How does a binder grip a surface where greasy side chains, negative charges and exposed backbone lie side by side? This site on single-stranded DNA-binding protein, built mostly from beta strands, poses that problem to a 64-residue minibinder.

Target sequence: MSLRNKVTLIGYTGKEVETVNFESGNVKASVSLATSDHYTNAKGEKVEETQWHNLIAFGKVAEILQKFVPKGKEIAIEGKLTYRSYDDKDGVKRYITEIRVDEILLLGGK

Starting binder sequence: GEESEVDENGVRVVNKKTFRRLARKYLGVDEIESEEEEIRYQFAIQKILLKRGLAKVVIFTDED

Predicted complex (target, then binder):
């Protein structure tokens, strides 16, 4: 994996993993991941900020996500930022940031 | 050598005791002081096990 585009995220999945099977036999997996940051602001108050990330994976990582990662599972991932656009059902162009997962760490046992 | 047991599907479960042994063996680490450090070393150990063909899937456990 290149250091030019490298992301590490640790958090909890927000839904069941969704998979798509292609004619080639390739599998794509998609799942949301919530990460939380805790910090103290300038006034000395503790703040929690939660961010939602769109994870996508292919091949072996997609299979691992499907088989071992239920909704609410804590995982750590390494991957890269990707950006794309699509037209929604109303013809409106939407922009999405997705994390293409290269490696997943399964935390807390099976 | 015998790092830990691997099942018929290539799944290796690494408990906390085994994780510390592997961290010392492969990474030269005797002390782990935070959850973030632990996860960093778990990633490193996983990469080693997968690259050497010692597992197809690794699961790190905290219990027992």
């Amino acid at each position: 994996m290149s250091l030019r585009n490298k992301v590490t995220l640790i958090g909890y999945t927000g839904k069941e993993v969704e998979t798509v099977n292609f004619e080639s036999g390739n599998v794509k997996a998609s799942v949301s991941l919530a990460t939380s940051d805790h910090y103290t602001n300038a006034k000395g108050e503790k703040v929690e900020e939660t961010q939602w990330h769109n994870l996508i994976a292919f091949g072996k990582v997609a299979e691992i996500l499907q088989k071992f990662v239920p909704k609410g599972k804590e995982i750590a991932i390494e991957g890269k930022l990707t950006y794309r656009s699509y037209d929604d059902k109303d013809g409106v162009k939407r922009y999405i940031t997705e994390i293409r997962v290269d490696e997943i760490l399964l935390l807390g046992g099976k | 050598g015998e790092e830990s047991e691997v099942d018929e599907n290539g799944v290796r479960v690494v408990n906390k005791k085994t994780f510390r042994r592997l961290a010392r063996k492969y990474l030269g680490v005797d002390e782990i002081e935070s959850e973030e450090e632990e996860i960093r070393y778990q990633f490193a150990i996983q990469k080693i096990l997968l690259k050497r063909g010692l597992a197809k899937v690794v699961i790190f456990t905290d219990e027992d």

At the start, the binder's second helix lies across the target's strands, near Ala76, Glu78, Glu103 and Leu105, while its second strand runs beside the target's C-terminal stretch. All structures and effects here are computed rather than measured, with each outcome drawn from a comparison of predicted interfaces.

## Round 1: F60R

Problem: Does F60R, in the binder's second strand, leave predicted binding unchanged?

Solution: No, predicted binding goes down. Phe60 rests against target Leu105 and forms backbone hydrogen bonds with target Leu106 and Gly108. Arginine keeps only the bond to Leu106. Elsewhere, binder Lys47 loses its salt bridge to target Glu103, although binder Phe43 gains contact with target Ile104. A flexible, charged side chain is probably a poor substitute for a ring beside leucine. The starting design stays.

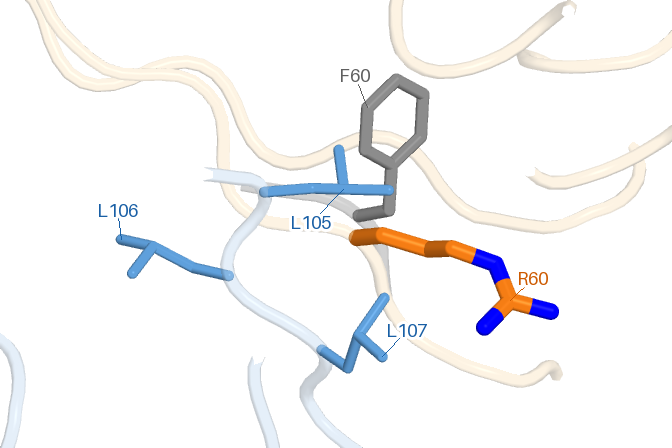
F60R, with the old side chain in gray, the new one in orange, and target Leu105, Leu106 and Leu107 in blue. Only one of the repeated predictions is pictured each time, with dashes for its possible hydrogen bonds; the description keeps to bonds found in a majority of the models.

## Round 2: K47R

Problem: Would K47R, in the second helix, likely compromise the binder's hold on the target?

Solution: Unlikely; the hold is predicted to tighten. Lysine and arginine both form salt bridges with target Glu78 and Glu103 and lean against Glu103, so the contacts alone do not explain the gain. Arginine's broad guanidinium group may span the carboxylates more comfortably. K47R is carried forward.

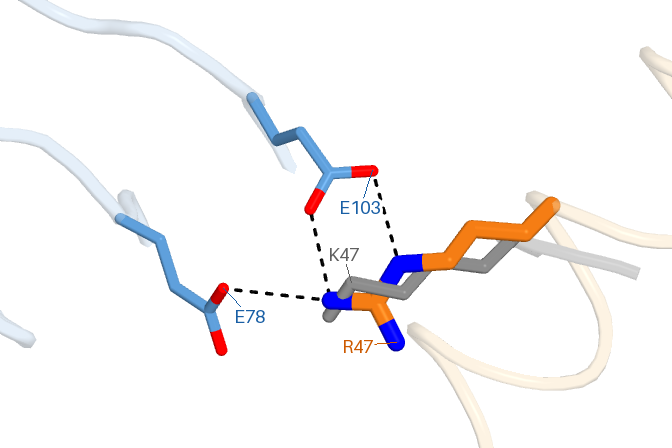
K47R beside target Glu78 and Glu103.

## Round 3: D62N

Problem: What is D62N, in the binder's C-terminal tail, likely to do to binding?

Solution: Likely nothing; the prediction is about level with the best design so far. Asp62 has no lasting contact with the target, and asparagine only grazes target Gly108. Removing this peripheral charge seems to matter little by itself, and the mutation is set aside.

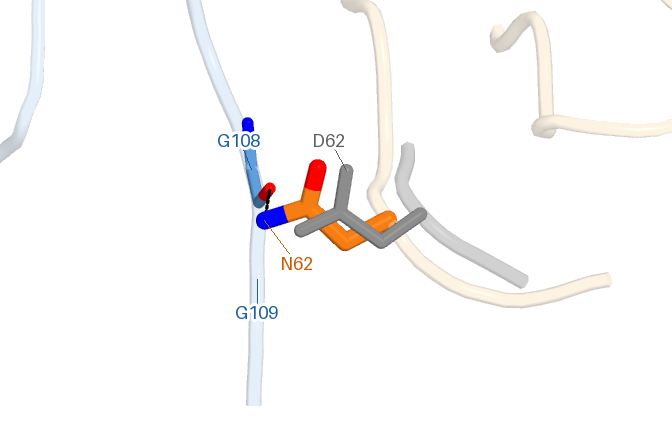
D62N near target Gly108 and Gly109.

## Round 4: Q42M

Problem: If Q42M were made in the second helix, would binding suffer?

Solution: No, binding is predicted to improve. Glutamine and methionine both lie against target Leu105, but methionine replaces a polar amide with a hydrophobic thioether, plausibly a better neighbor for leucine. The gain comes even though binder Ile39 loses contact with target Leu107. Q42M joins K47R in the best design so far.

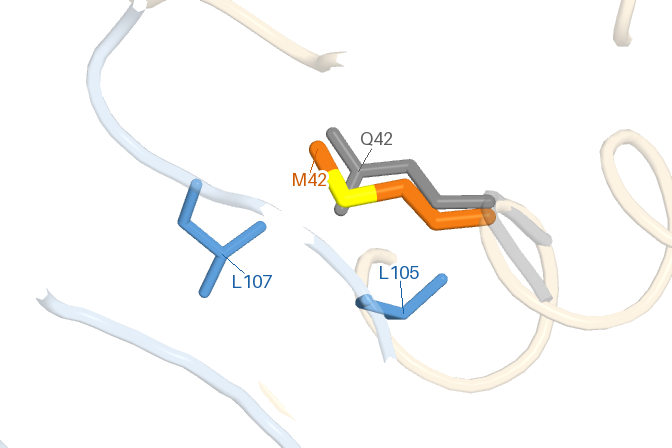
Q42M with target Leu105 and Leu107.

## Round 5: F43W

Problem: If we make F43W in the second helix, do we lose affinity?

Solution: Yes, predicted affinity falls. Phe43 covers a patch formed by target Ala76, Ile77, Glu78, Glu103 and Leu105. Tryptophan keeps these partners, reaches target Thr8 and adds a hydrogen bond to Glu103. However, binder Ile39 parts from target Ala76 and Leu105, and binder Ile59 from target Gly109. The larger ring may win its contacts by displacing other parts of the binder. Phe43 stays.

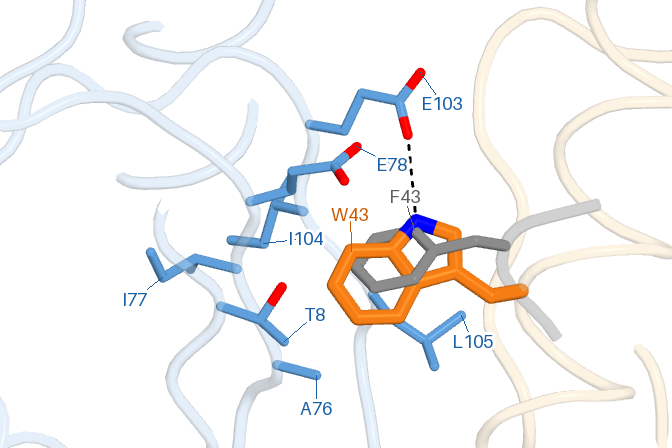
F43W among target Thr8, Ala76, Ile77, Glu78, Glu103, Ile104 and Leu105.

## Round 6: F60L

Problem: Does F60L, in the second strand, leave predicted binding unchanged?

Solution: No, predicted binding drops sharply. Leucine still meets target Leu105 and also reaches Leu107. The backbone bond to target Leu106 survives, while the one to Gly108 shifts to Gly109. These changes do not readily explain so large a loss, but they suggest that the ring's shape helps position the strand in a way that hydrophobicity alone cannot. Phe60 is retained.

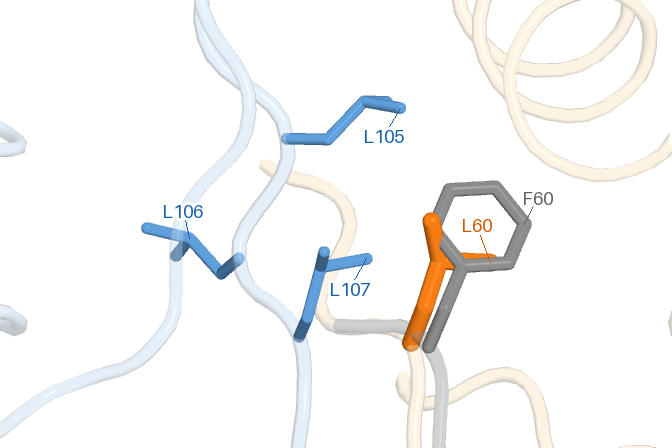
F60L alongside target Leu105, Leu106 and Leu107.

## Round 7: D30N

Problem: Would D30N, in the loop between the binder's helices, likely compromise its hold?

Solution: Unlikely; the modelled hold stays about the same. Neither aspartate nor asparagine makes steady contact with the target, so the charge here probably has little bearing on the interface. The mutation is not kept.

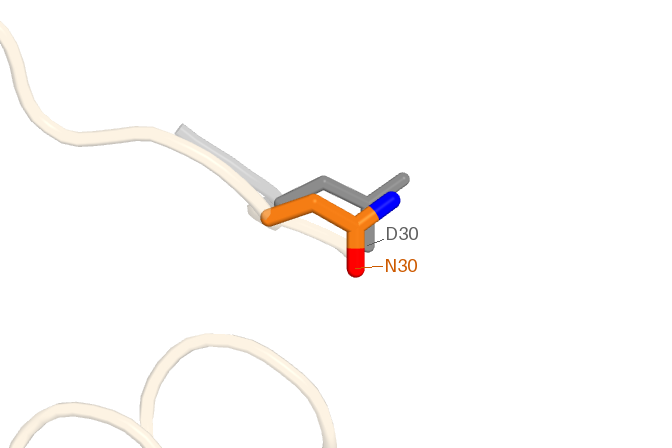
D30N, with no target residue close enough to be drawn.

## Round 8: F43N

Problem: What is F43N, in the second helix, likely to do to binding?

Solution: It is predicted to diminish it greatly. Of the patch that phenylalanine covers, the small, polar asparagine reaches only target Leu105. Binder Arg47 also loses its salt bridge to target Glu78, and binder Ile39 and Ile59 lose touch with target Ala76 and Gly109, respectively. The ring appears to support the surrounding interface as well as its own patch, and it stays.

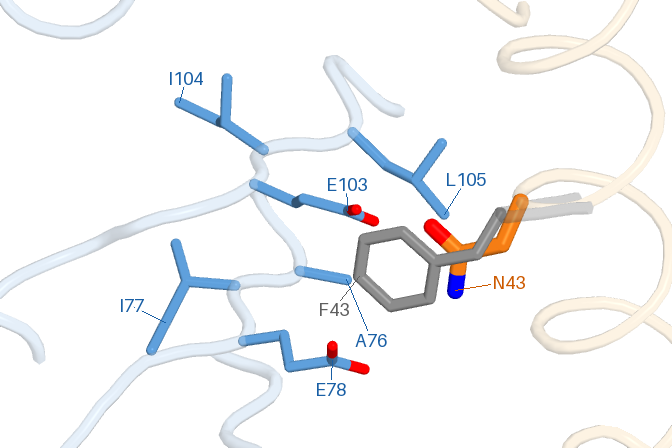
F43N facing target Ala76, Ile77, Glu78, Glu103, Ile104 and Leu105.

## Round 9: T61S, D62N and D64Q

Problem: If T61S, D62N and D64Q were made together in the binder's tail, would binding suffer?

Solution: No, computed binding improves. Thr61 sits against target Gly109, which serine only brushes. Asn62 skims target Gly108 and Gly109, where aspartate had no steady partner, and residue 64 has none before or after. These faint contacts offer no clear explanation. A less negative tail or a smaller residue 61 might help, but no single mutation can take the credit, and D62N alone was neutral earlier. All three are carried forward.

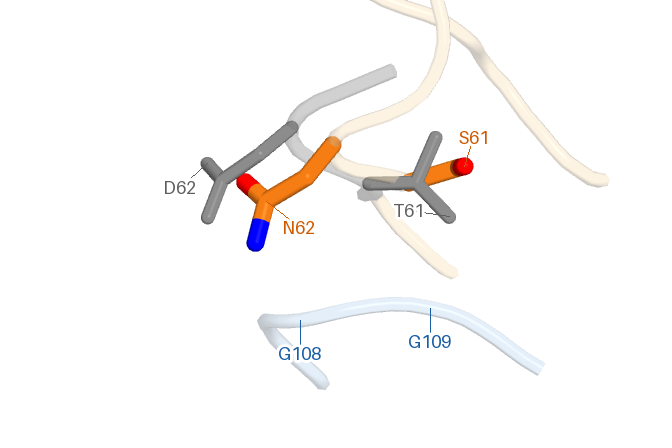
T61S and D62N near target Gly108 and Gly109.

## Round 10: Q46M, K56L and S61T

Problem: If we make Q46M in the second helix, K56L in the following loop and S61T in the tail, do we lose affinity?

Solution: Yes, predicted affinity falls steeply. Gln46 hydrogen-bonds to the backbone of target Ile104 and touches Leu105; methionine keeps only the Leu105 contact. Leu56 preserves the backbone bond that lysine made to target Lys60. Residue 61 moves its light touch from target Gly109 to Gly108, and binder Ile59 loses contact with Gly109. The missing glutamine bond is a plausible cause, but the mutations' effects cannot be separated. None is kept.

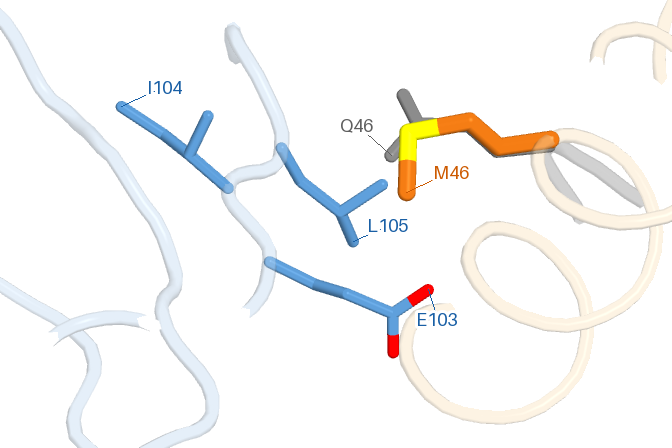
Q46M beside target Glu103, Ile104 and Leu105.

## Round 11: F43V

Problem: Does F43V, in the second helix, leave predicted binding unchanged?

Solution: No, predicted binding goes down a long way. Valine gives up phenylalanine's broad coverage and only just reaches target Glu103 and Leu105, while binder Ile59 separates from target Gly109. Valine is hydrophobic but probably too short. Together with tryptophan and asparagine, it points to a patch that suits the size and flat shape of a phenyl ring. Phe43 remains.

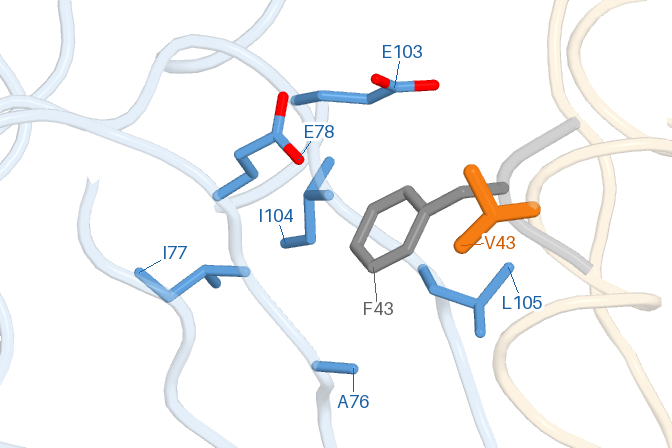
F43V with target Ala76, Ile77, Glu78, Glu103, Ile104 and Leu105.

## Round 12: I59T

Problem: Would I59T, in the second strand, likely compromise the binder's hold?

Solution: Unlikely; the hold is expected to stay much the same. Ile59 contacts target Leu106 and Gly109. Threonine gives up Gly109 but stays against Leu106 and hydrogen-bonds to its backbone, so the new polar bond may offset the lost packing. The best design so far keeps Ile59.

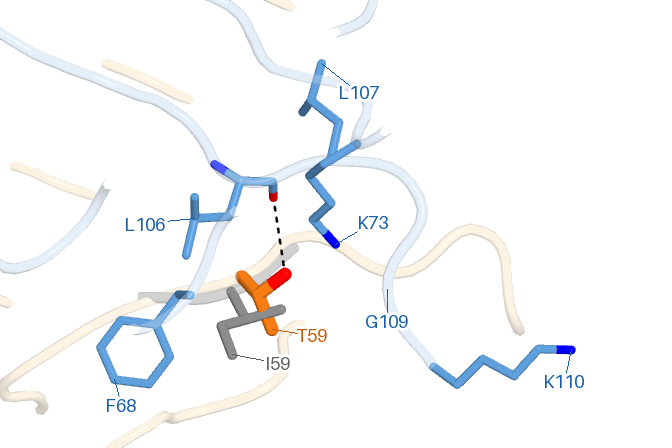
I59T among target Phe68, Lys73, Leu106, Leu107, Gly109 and Lys110.

## Round 13: S61N

Problem: What is S61N, in the binder's tail, likely to do to binding?

Solution: Likely diminish it, according to the prediction. Asparagine settles against target Gly109, which serine only grazes, so lost contact is not the explanation. One possibility is that a larger amide sheds water here without finding a hydrogen-bond partner in return. Ser61 stays.

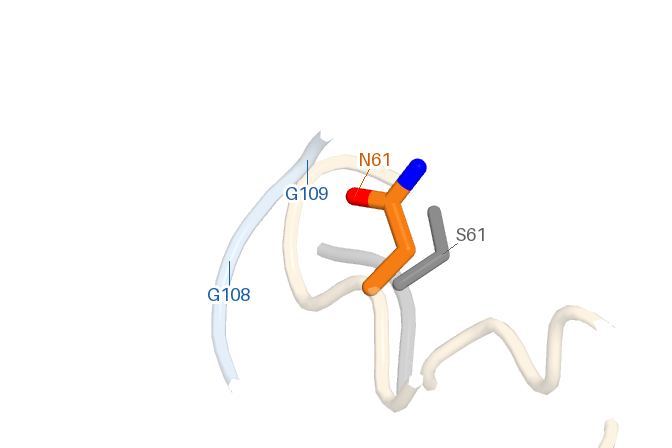
S61N next to target Gly108 and Gly109.

## Round 14: N62L

Problem: If N62L were made in the tail, would binding suffer?

Solution: Yes, modelled binding suffers. Leucine loses asparagine's light contacts with target Gly108 and Gly109, and binder Ile59 also comes away from Gly109. Since aspartate and asparagine fared alike, this position may simply prefer a polar side chain. Asn62 is retained.

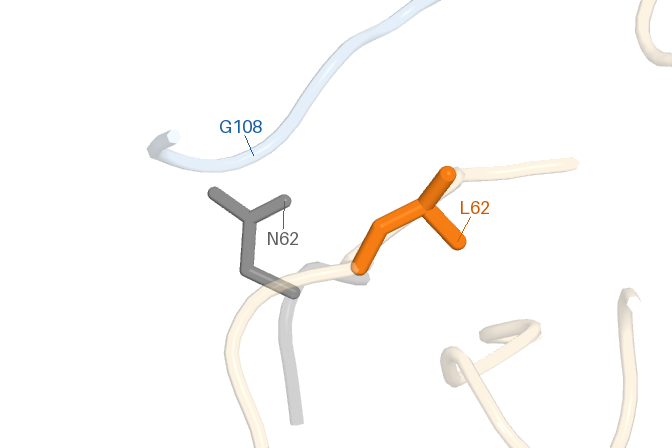
N62L near target Gly108.

## Round 15: T18E

Problem: If we make T18E in the binder's first helix, do we lose affinity?

Solution: No, predicted affinity is essentially kept. Neither threonine nor glutamate engages the target in a lasting way, so the added charge probably sits too far from it to matter. The best design so far is unchanged.

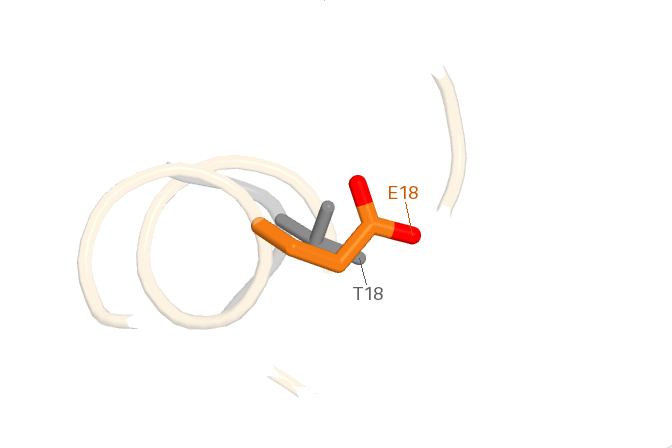
T18E, with no target residue near enough to appear.

## Round 16: V6A, M42Q and S61T

Problem: Does combining V6A in an early loop, M42Q in the second helix and S61T in the tail leave predicted binding unchanged?

Solution: No, predicted binding goes down. Residue 6 has no steady target contact in either form. Gln42 touches target Leu105 as methionine does, and Thr61 brushes target Gly108 and Lys110 where serine brushed Gly109. Undoing the favorable mutation of round 4 probably contributes, though this round does not isolate it. All three mutations are dropped.

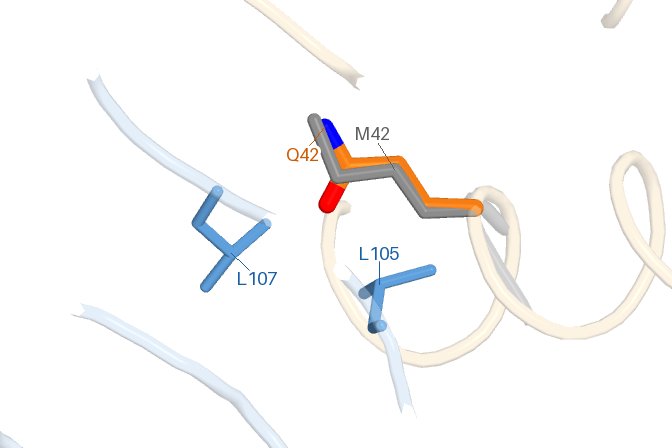
M42Q with target Leu105 and Leu107.

## The resulting design

The best design overall comes from round 9 and carries Q42M, K47R, T61S, D62N and D64Q. It is predicted to bind far better than the starting design, and its interface is modelled with confidence.

Final binder sequence: GEESEVDENGVRVVNKKTFRRLARKYLGVDEIESEEEEIRYMFAIQRILLKRGLAKVVIFSNEQ

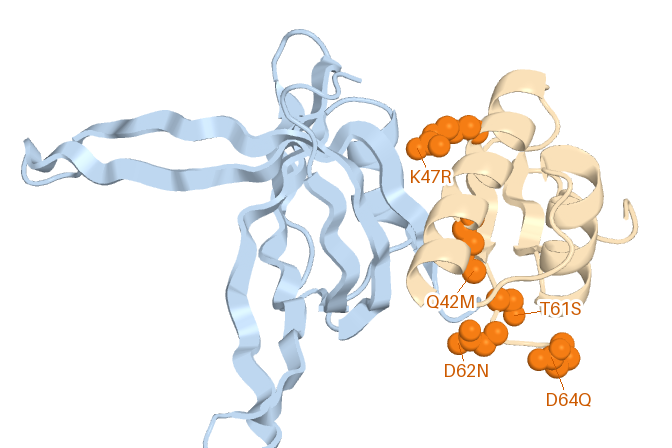
The whole final complex, with the target in pale blue, the binder in pale orange and the side chains that differ from the start as orange spheres.

## What this target wants

The predictions favor a hydrophobic cluster around target Leu105, made of binder Ile39, Met42, Phe43 and Phe60. Phenylalanine outperforms every replacement tried at 43 and 60, and methionine beats glutamine at 42.

Beside that cluster, they favor arginine over lysine at binder position 47, facing target Glu78 and Glu103. The best model also keeps hydrogen bonds to the target's backbone, from binder Gln46 to Ile104 and from the backbone of binder Phe60 to Leu106 and Gly108, although Gln46 is never tested alone. Binder position 59 accepts isoleucine or threonine, and the favored tail has neutral, polar residues at 61, 62 and 64.

The predictions argue against smaller or bulkier side chains at binder position 43, leucine or arginine at 60, asparagine at 61 and leucine at 62. They also caution against choosing a residue for its added contacts without checking what the rest of the interface gives up.